# A nanobody against an Alistipes transcriptional regulator

The target is a transcriptional regulator from Alistipes, or possibly one domain of it. The site combines two helical stretches with neighbouring loops and the acidic C-terminal tail. The binder is a 124-residue nanobody.

Target sequence: MKHETSPEKRLAEWERLAEIIRRSGLSINAFALRIGLPRGENLYRIRRGANGISRDLAERIHARYPQYSIRWLLSGDEQE

Starting nanobody: QVQLQESGGGLVQAGGSLRLSCATSTHTLRVYTVAWFRQAPGKEREFVAVLSGSGSRTDYANSVKNRFTISRDNAKNTVYLQMNSLKPEDTAVYYCAAVFIVRNYRDESYYDNWGQGTQVTVSS

Predicted starting complex, target first:
């Protein structure tokens, strides 16, 4: 199966995550610990475009910050 | 916190066109839902158009549908409202608004970042 990931989509995912982290007032590492990751490596991989926001990551963020829905975290869209 | 600045307003004849711009130097607009609202003298502010943070969703008020187009230039960190076939009824102050998490994109109360507005006057 082909997985197509545009640089634009990856950048938008990082920018969305970066704004969430900025609003938390935490460093990337501190944010990772807050949402139950052992360290910031997953988030640094997203910053450099190697990964997107996985469903597991979205679930961890939502569990701690319920204002961010899983749907919106994964897609940038909230409605329908 | 997001400091939005509108530009591009002015005086135009009915049937003419204008392009409004909404920009910021403080944040990356791409991840925000950005909308235009307008307020004519003596009237309530009303929704005009919206572009979602993903860029996959646009919506328009019925009164401007097929005449106005909202778009974004990510390299310039700017959202545009192209206004064609302008009518005197489009005369208003146009406001750019942005929100990170949108619950109801037509409802102005959910937007927490607003520009100061730009005047559009359409003469008959």
């Amino acid at each position: 199966m082909k997985h197509e990931t545009s640089p634009e989509k990856r950048l938008a995912e990082w920018e969305r995550l970066a704004e969430i982290i900025r609003r938390s007032g935490l460093s990337i590492n501190a944010f990772a610990l807050r949402i139950g990751l052992p360290r910031g490596e997953n988030l640094y991989r997203i910053r450099r475009g190697a990964n997107g926001i996985s469903r597991d990551l979205a679930e961890r963020i939502h569990a701690r910050y319920p204002q961010y829905s899983i749907r919106w975290l994964l897609s940038g869209d909230e409605q329908e | 916190q997001v400091q939005l600045q509108e530009s591009g307003g002015g005086l135009v004849q009915a049937g003419g066109s204008l392009r409004l711009s909404c920009a910021t130097s403080t944040h990356t607009l791409r991840v925000y839902t950005v909308a235009w609202f307008r307020q004519a003298p003596g009237k309530e502010r009303e929704f005009v158009a919206v572009l979602s943070g993903s860029g996959s969703r646009t919506d328009y008020a019925n009164s401007v549908k097929n005449r106005f187009t909202i778009s974004r230039d990510n390299a310039k960190n700017t959202v545009y409202l192209q206004m064609n076939s302008l009518k005197p009824e489009d005369t208003a102050v146009y406001y750019c608004a942005a929100v990170f998490i949108v619950r109801n994109y037509r409802d102005e109360s959910y937007y927490d970042n607003w520009g100061q507005g730009t005047q559009v006057t359409v003469s008959s």

Numbering runs sequentially along each chain and follows no antibody scheme. All structures and binding effects are model predictions, and experiments might show otherwise.

## CDR1 and CDR3 at the helices

The first design combines V31I and I101Q. In the binder, V31 of CDR1 rests against target E15 and R16, and I101 of CDR3 against target Y68. Predicted affinity increases, making this the working design. I31 extends to target E19, which binder Y32 no longer leans on. Q101 keeps Y68, reaches target W72 and E78, and hydrogen bonds to E78 and the Q67 backbone. Longer reach and new polar contacts could both help, but neither change is tested alone.

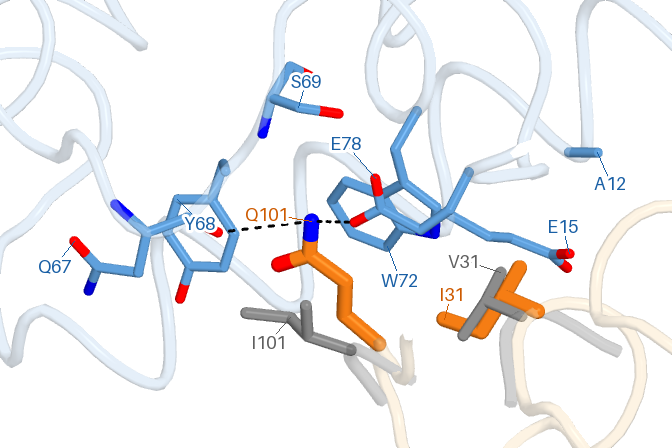
V31I and I101Q near target E15, Q67, Y68, W72 and E78, with old side chains gray, new ones orange and target residues blue. These views use one predicted model apiece and draw its polar contacts as dashes; the text goes by what most predictions agree on, which may be fewer bonds.

F100I replaces a CDR3 ring that touches target R16, E19, I20, R23, Y68 and W72. Predicted affinity increases again, and the change is kept. I100 contacts only R23 and W72, with its backbone hydrogen bonding to W72. Elsewhere, binder G53 gains a backbone hydrogen bond to target D77, binder R30 reaches target E8 and A12, and Q101 loses its bond to E78. The smaller side chain may let the loops settle better.

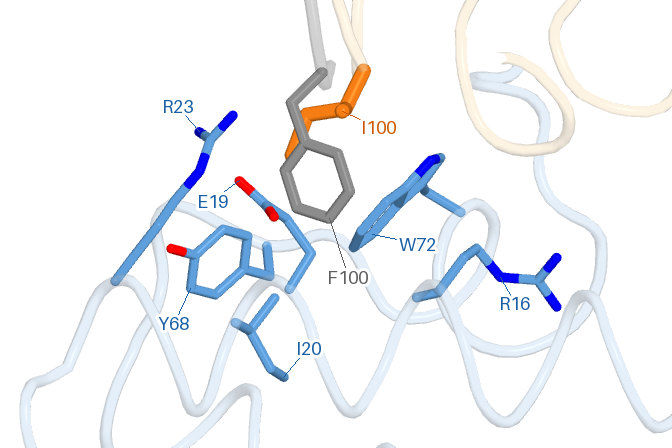
F100I among target R16, E19, I20, R23, Y68 and W72.

## The rim of the site

The next design pairs R57S in CDR2 with V102T in CDR3. Binder R57 lies against target E80, while V102 only grazes target E78. The pair decreases predicted affinity and is dropped. S57 has no lasting contact, and T102 just brushes E78 and Q79. Either change could be responsible.

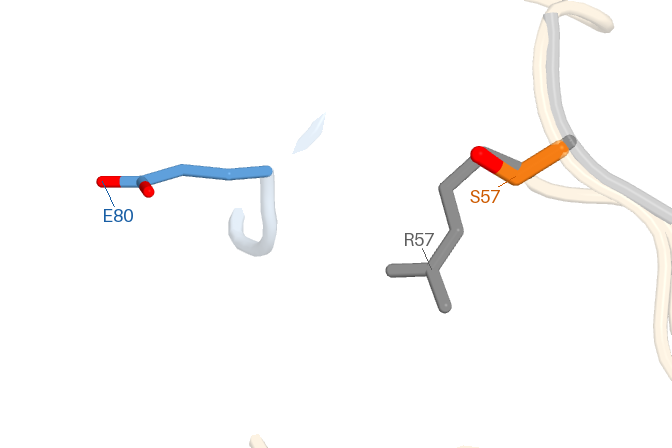
R57S beside target E80.

R103K alters a CDR3 residue that forms a salt bridge with target E78. Predicted affinity holds about level, so R103 stays. The lysine rests against E78 and its backbone hydrogen bonds to target Q79, perhaps offsetting the lost bridge. Binder R30 also loses its salt bridge to target E8.

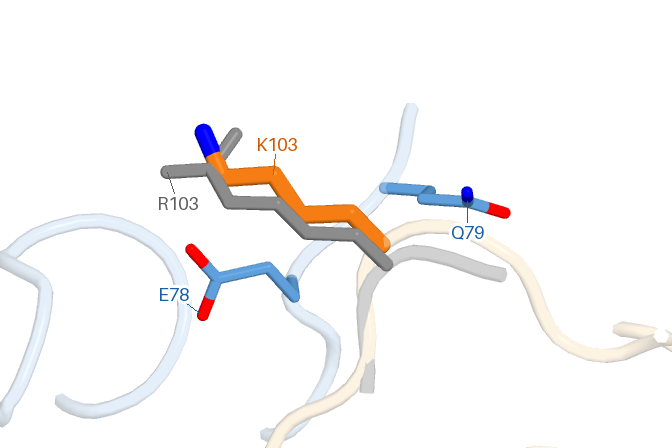
R103K with target E78 and Q79.

In CDR1, T28F enlarges a residue that touches target E15. There is little change in predicted affinity, and T28 remains. The ring adds target A18 and binder Y105 reaches target Q79, but binder S52, G53 and S54 lose hydrogen bonds to target D77. Gains and losses may cancel.

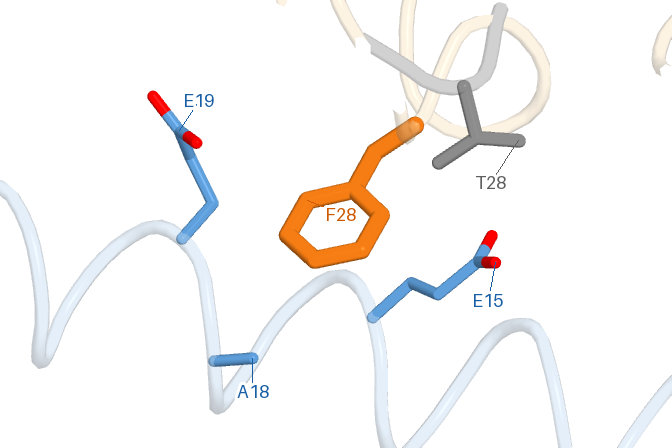
T28F near target E15, A18 and E19.

## Across the helices and the adjoining loops

I31E and Y105R come together. Binder I31 lies along target E15, R16 and E19, while Y105 in CDR3 has no stable contact. Predicted affinity decreases sharply, and both changes are set aside. The nanobody cannot be placed reliably on the target. A carboxylate between E15 and E19 would plausibly be repelled, though this design alone cannot assign the loss.

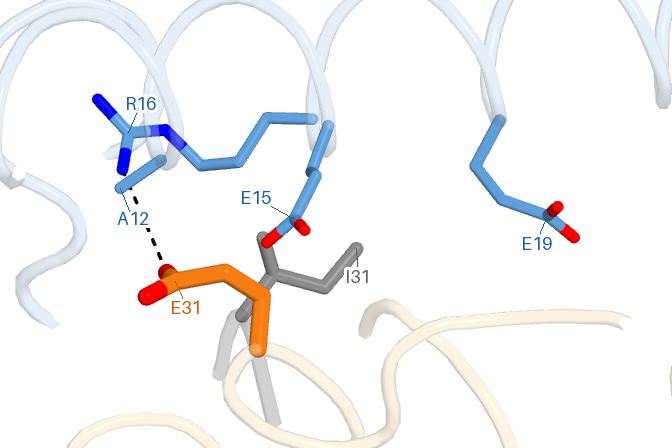
I31E with target A12, E15, R16 and E19.

Q101S shortens a binder side chain that now hydrogen bonds to the backbone of target Q67 and S69 and rests against Y68 and W72. A large decrease in predicted affinity follows, so Q101 stays. No dependable binding arrangement emerges. Serine is probably too short to reach that backbone while covering the rings.

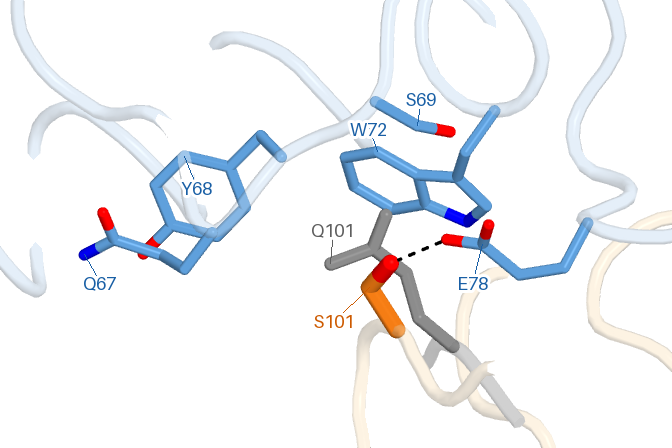
Q101S near target Q67, Y68, S69 and W72.

I31N puts a neutral amide where isoleucine meets target E15, R16 and E19. Predicted affinity decreases steeply, and the change is discarded. The binder's position becomes uncertain even without an added charge. Although those target residues have charged tips, their stems are hydrocarbon and seem to need a nonpolar partner.

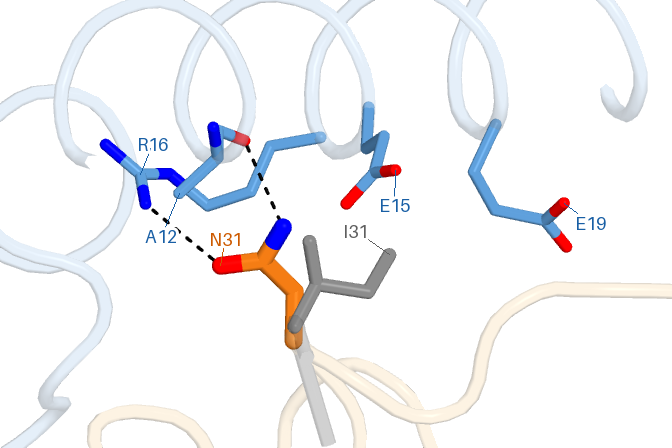
I31N facing target A12, E15, R16 and E19.

Another design joins S52R and Q101F. S52 in CDR2 hydrogen bonds to target D77, and Q101 links the Q67 and S69 backbone with the Y68 and W72 rings. The result is a large decrease in predicted affinity, and neither change is retained. The complex has no trustworthy geometry. Arginine may crowd D77 despite its complementary charge, and phenylalanine cannot make glutamine's hydrogen bonds, so either could explain the loss.

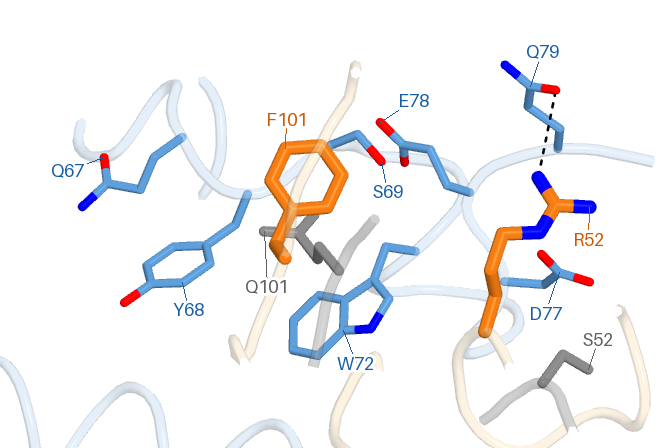
S52R and Q101F with target Q67, Y68, S69, W72 and D77.

Y105F removes the hydroxyl from a binder residue with no consistent target contact. Predicted affinity is essentially unchanged, and the working design keeps tyrosine. F105 finds no partner either, suggesting that the hydroxyl contributes little. Binder R30 again releases target E8 without apparent cost.

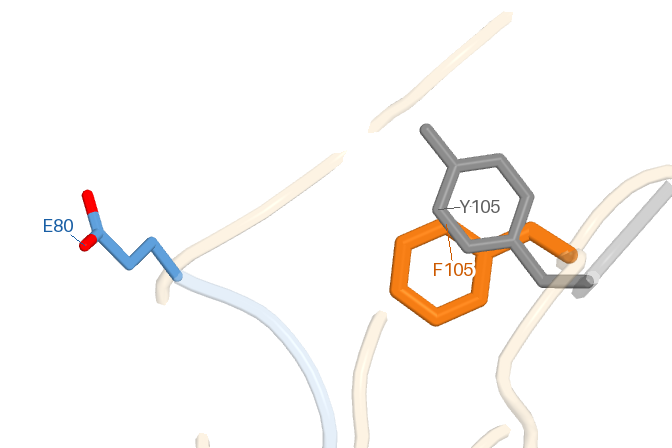
Y105F near target E80.

I31F offers an aromatic ring to target E15, R16 and E19 in place of the isoleucine lying against them. Predicted affinity decreases greatly, leaving I31 in place. The nanobody has no well-defined placement. Nonpolar character alone seems insufficient here, and the ring may be too bulky.

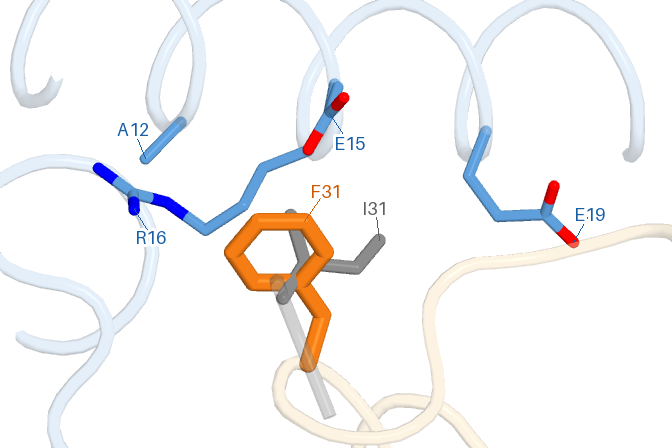
I31F against target A12, E15, R16 and E19.

## CDR2 and CDR3 around W72 and the acidic tail

S54D changes a CDR2 serine that hydrogen bonds to target D77 through both side chain and backbone. The design shows a large decrease in predicted affinity and is dropped. D54 touches target G76 and brings its negative charge close to D77, and binder S52, G53 and S56 all lose their bonds to D77. Binder R57 forms a salt bridge with D77 instead, but this apparently cannot compensate. Since T28F loses some of the same bonds at little cost, repulsion probably matters too.

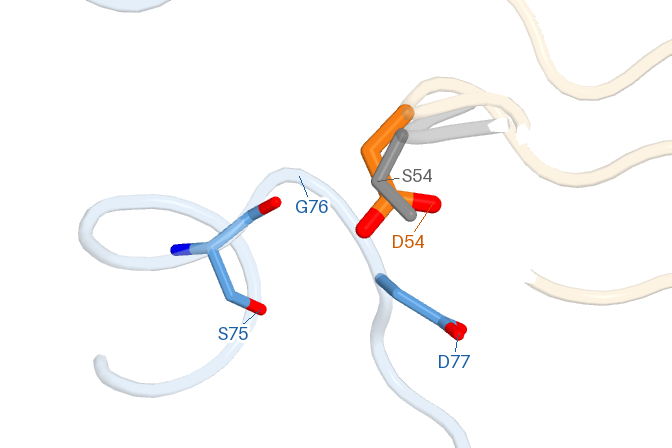
S54D beside target S75, G76 and D77.

I100V trims a carbon from the binder residue touching target R23 and W72. Predicted affinity decreases, so isoleucine stays. Valine keeps the W72 contact and backbone hydrogen bond but loses R23, suggesting that the extra reach is useful.

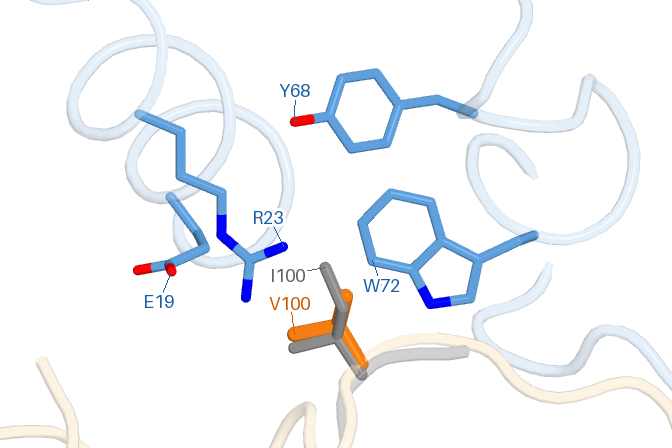
I100V among target E19, R23, Y68 and W72.

Q101N and V102P alter adjacent CDR3 positions. Q101 engages target Q67, Y68, S69 and W72, whereas V102 only skims E78. Together they decrease predicted affinity sharply and are not adopted. No reliable bound structure results. The shorter amide may miss the target backbone, or proline may distort the loop.

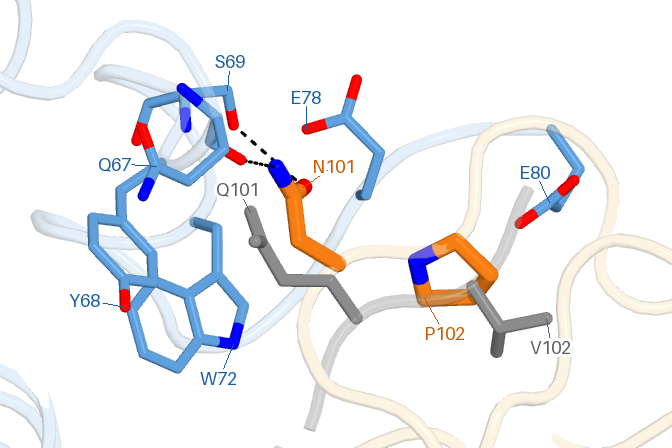
Q101N and V102P near target Q67, Y68, S69, W72 and E78.

R57H replaces the CDR2 arginine lying against target E80. Predicted affinity stays much the same, and R57 is retained. Histidine makes only glancing contact with E80, and binder R30 loses target E8. A full positive charge therefore seems dispensable at position 57.

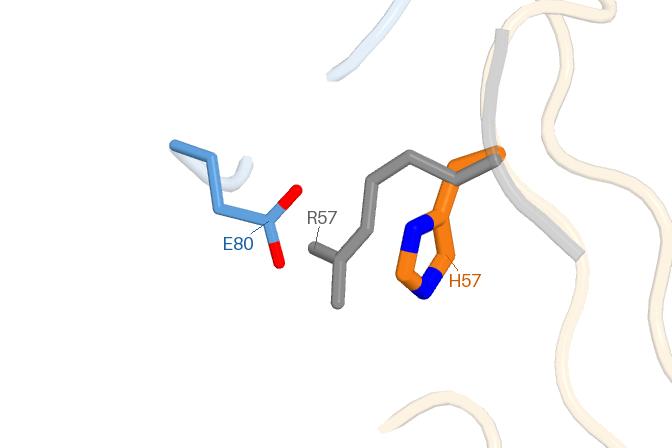
R57H next to target E80.

I100A leaves just a methyl group where isoleucine meets target R23 and W72. The decrease in predicted affinity is large, and I100 remains. The binding geometry becomes uncertain. Taken with valine and phenylalanine, this points to a preferred size: enough to span R23 and W72, but less than an aromatic ring.

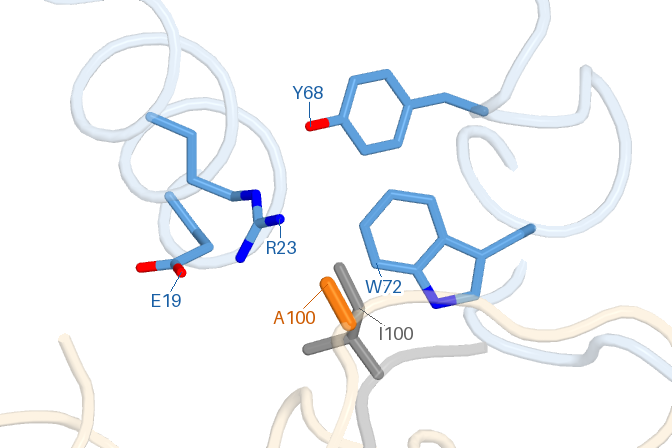
I100A with target E19, R23, Y68 and W72.

Y105R is now tried alone, replacing the tyrosine that has no steady partner. Predicted affinity increases, and this becomes the working design. R105 hydrogen bonds to the backbone of target E78, and its positive charge probably suits the acidic tail. Binder R30's bridge to target E8 disappears. The result also implicates I31E in the earlier paired loss.

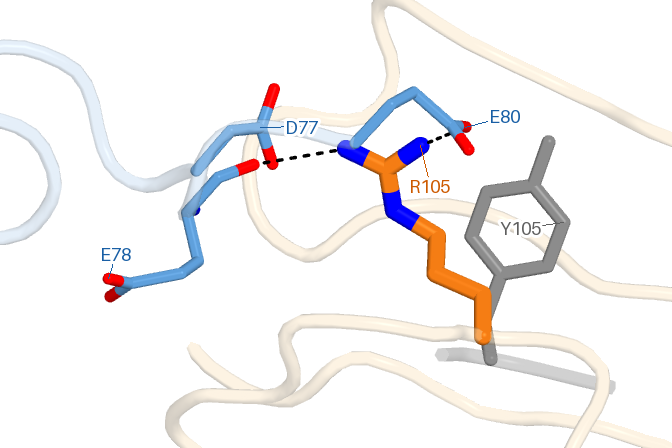
Y105R near target D77, E78 and E80.

R57K is combined with V102L. Binder R57 now sits close to the like-charged target R71, and V102 still grazes target E78. Predicted affinity decreases by a wide margin, and the working design stands. K57 has no persistent contact, and L102 hardly meets E78. These contacts do not explain so large a loss, and neither change is isolated.

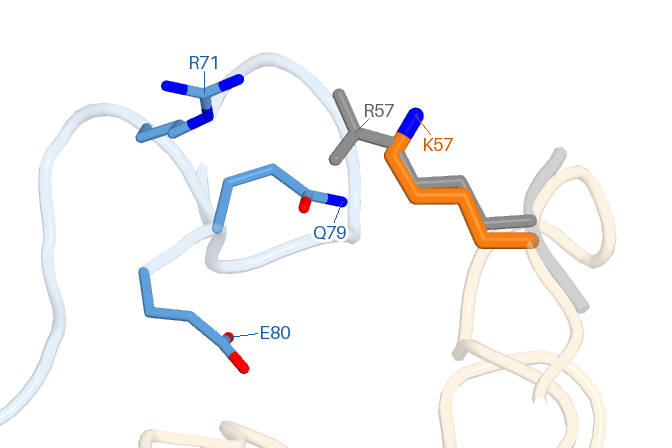
R57K with target R71, Q79 and E80.

## The resulting interface

The best design carries V31I, F100I, I101Q and Y105R. Its predicted affinity is far above that of the starting nanobody, although confidence in the modelled interface is only moderate.

Final nanobody: QVQLQESGGGLVQAGGSLRLSCATSTHTLRIYTVAWFRQAPGKEREFVAVLSGSGSRTDYANSVKNRFTISRDNAKNTVYLQMNSLKPEDTAVYYCAAVIQVRNRRDESYYDNWGQGTQVTVSS

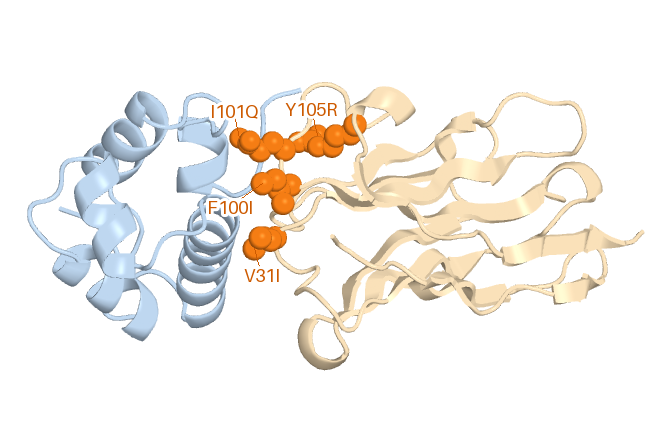
The whole final complex, with the target pale blue, the binder pale orange and side chains that differ from the start as orange spheres.

## What the target wants

On the helices, the predictions favor medium-sized, branched nonpolar side chains: isoleucine at binder position 31 along target E15, R16 and E19, and at 100 against R23 and W72. At 101 they favor glutamine, long enough to rest on target Y68 and W72 while hydrogen bonding to the neighbouring backbone.

At the tail, the favored design surrounds target D77 with small neutral residues, binder S52, G53, S54 and S56, and offers arginine at 105 to the E78 backbone. Positions 28 and 103 tolerate the alternatives tried, as does 57 with histidine, though both designs changing 57 and 102 together lose predicted affinity.

The predictions argue against polar or aromatic residues at 31, a ring or a smaller side chain at 100, shortening 101, and a negative charge beside target D77.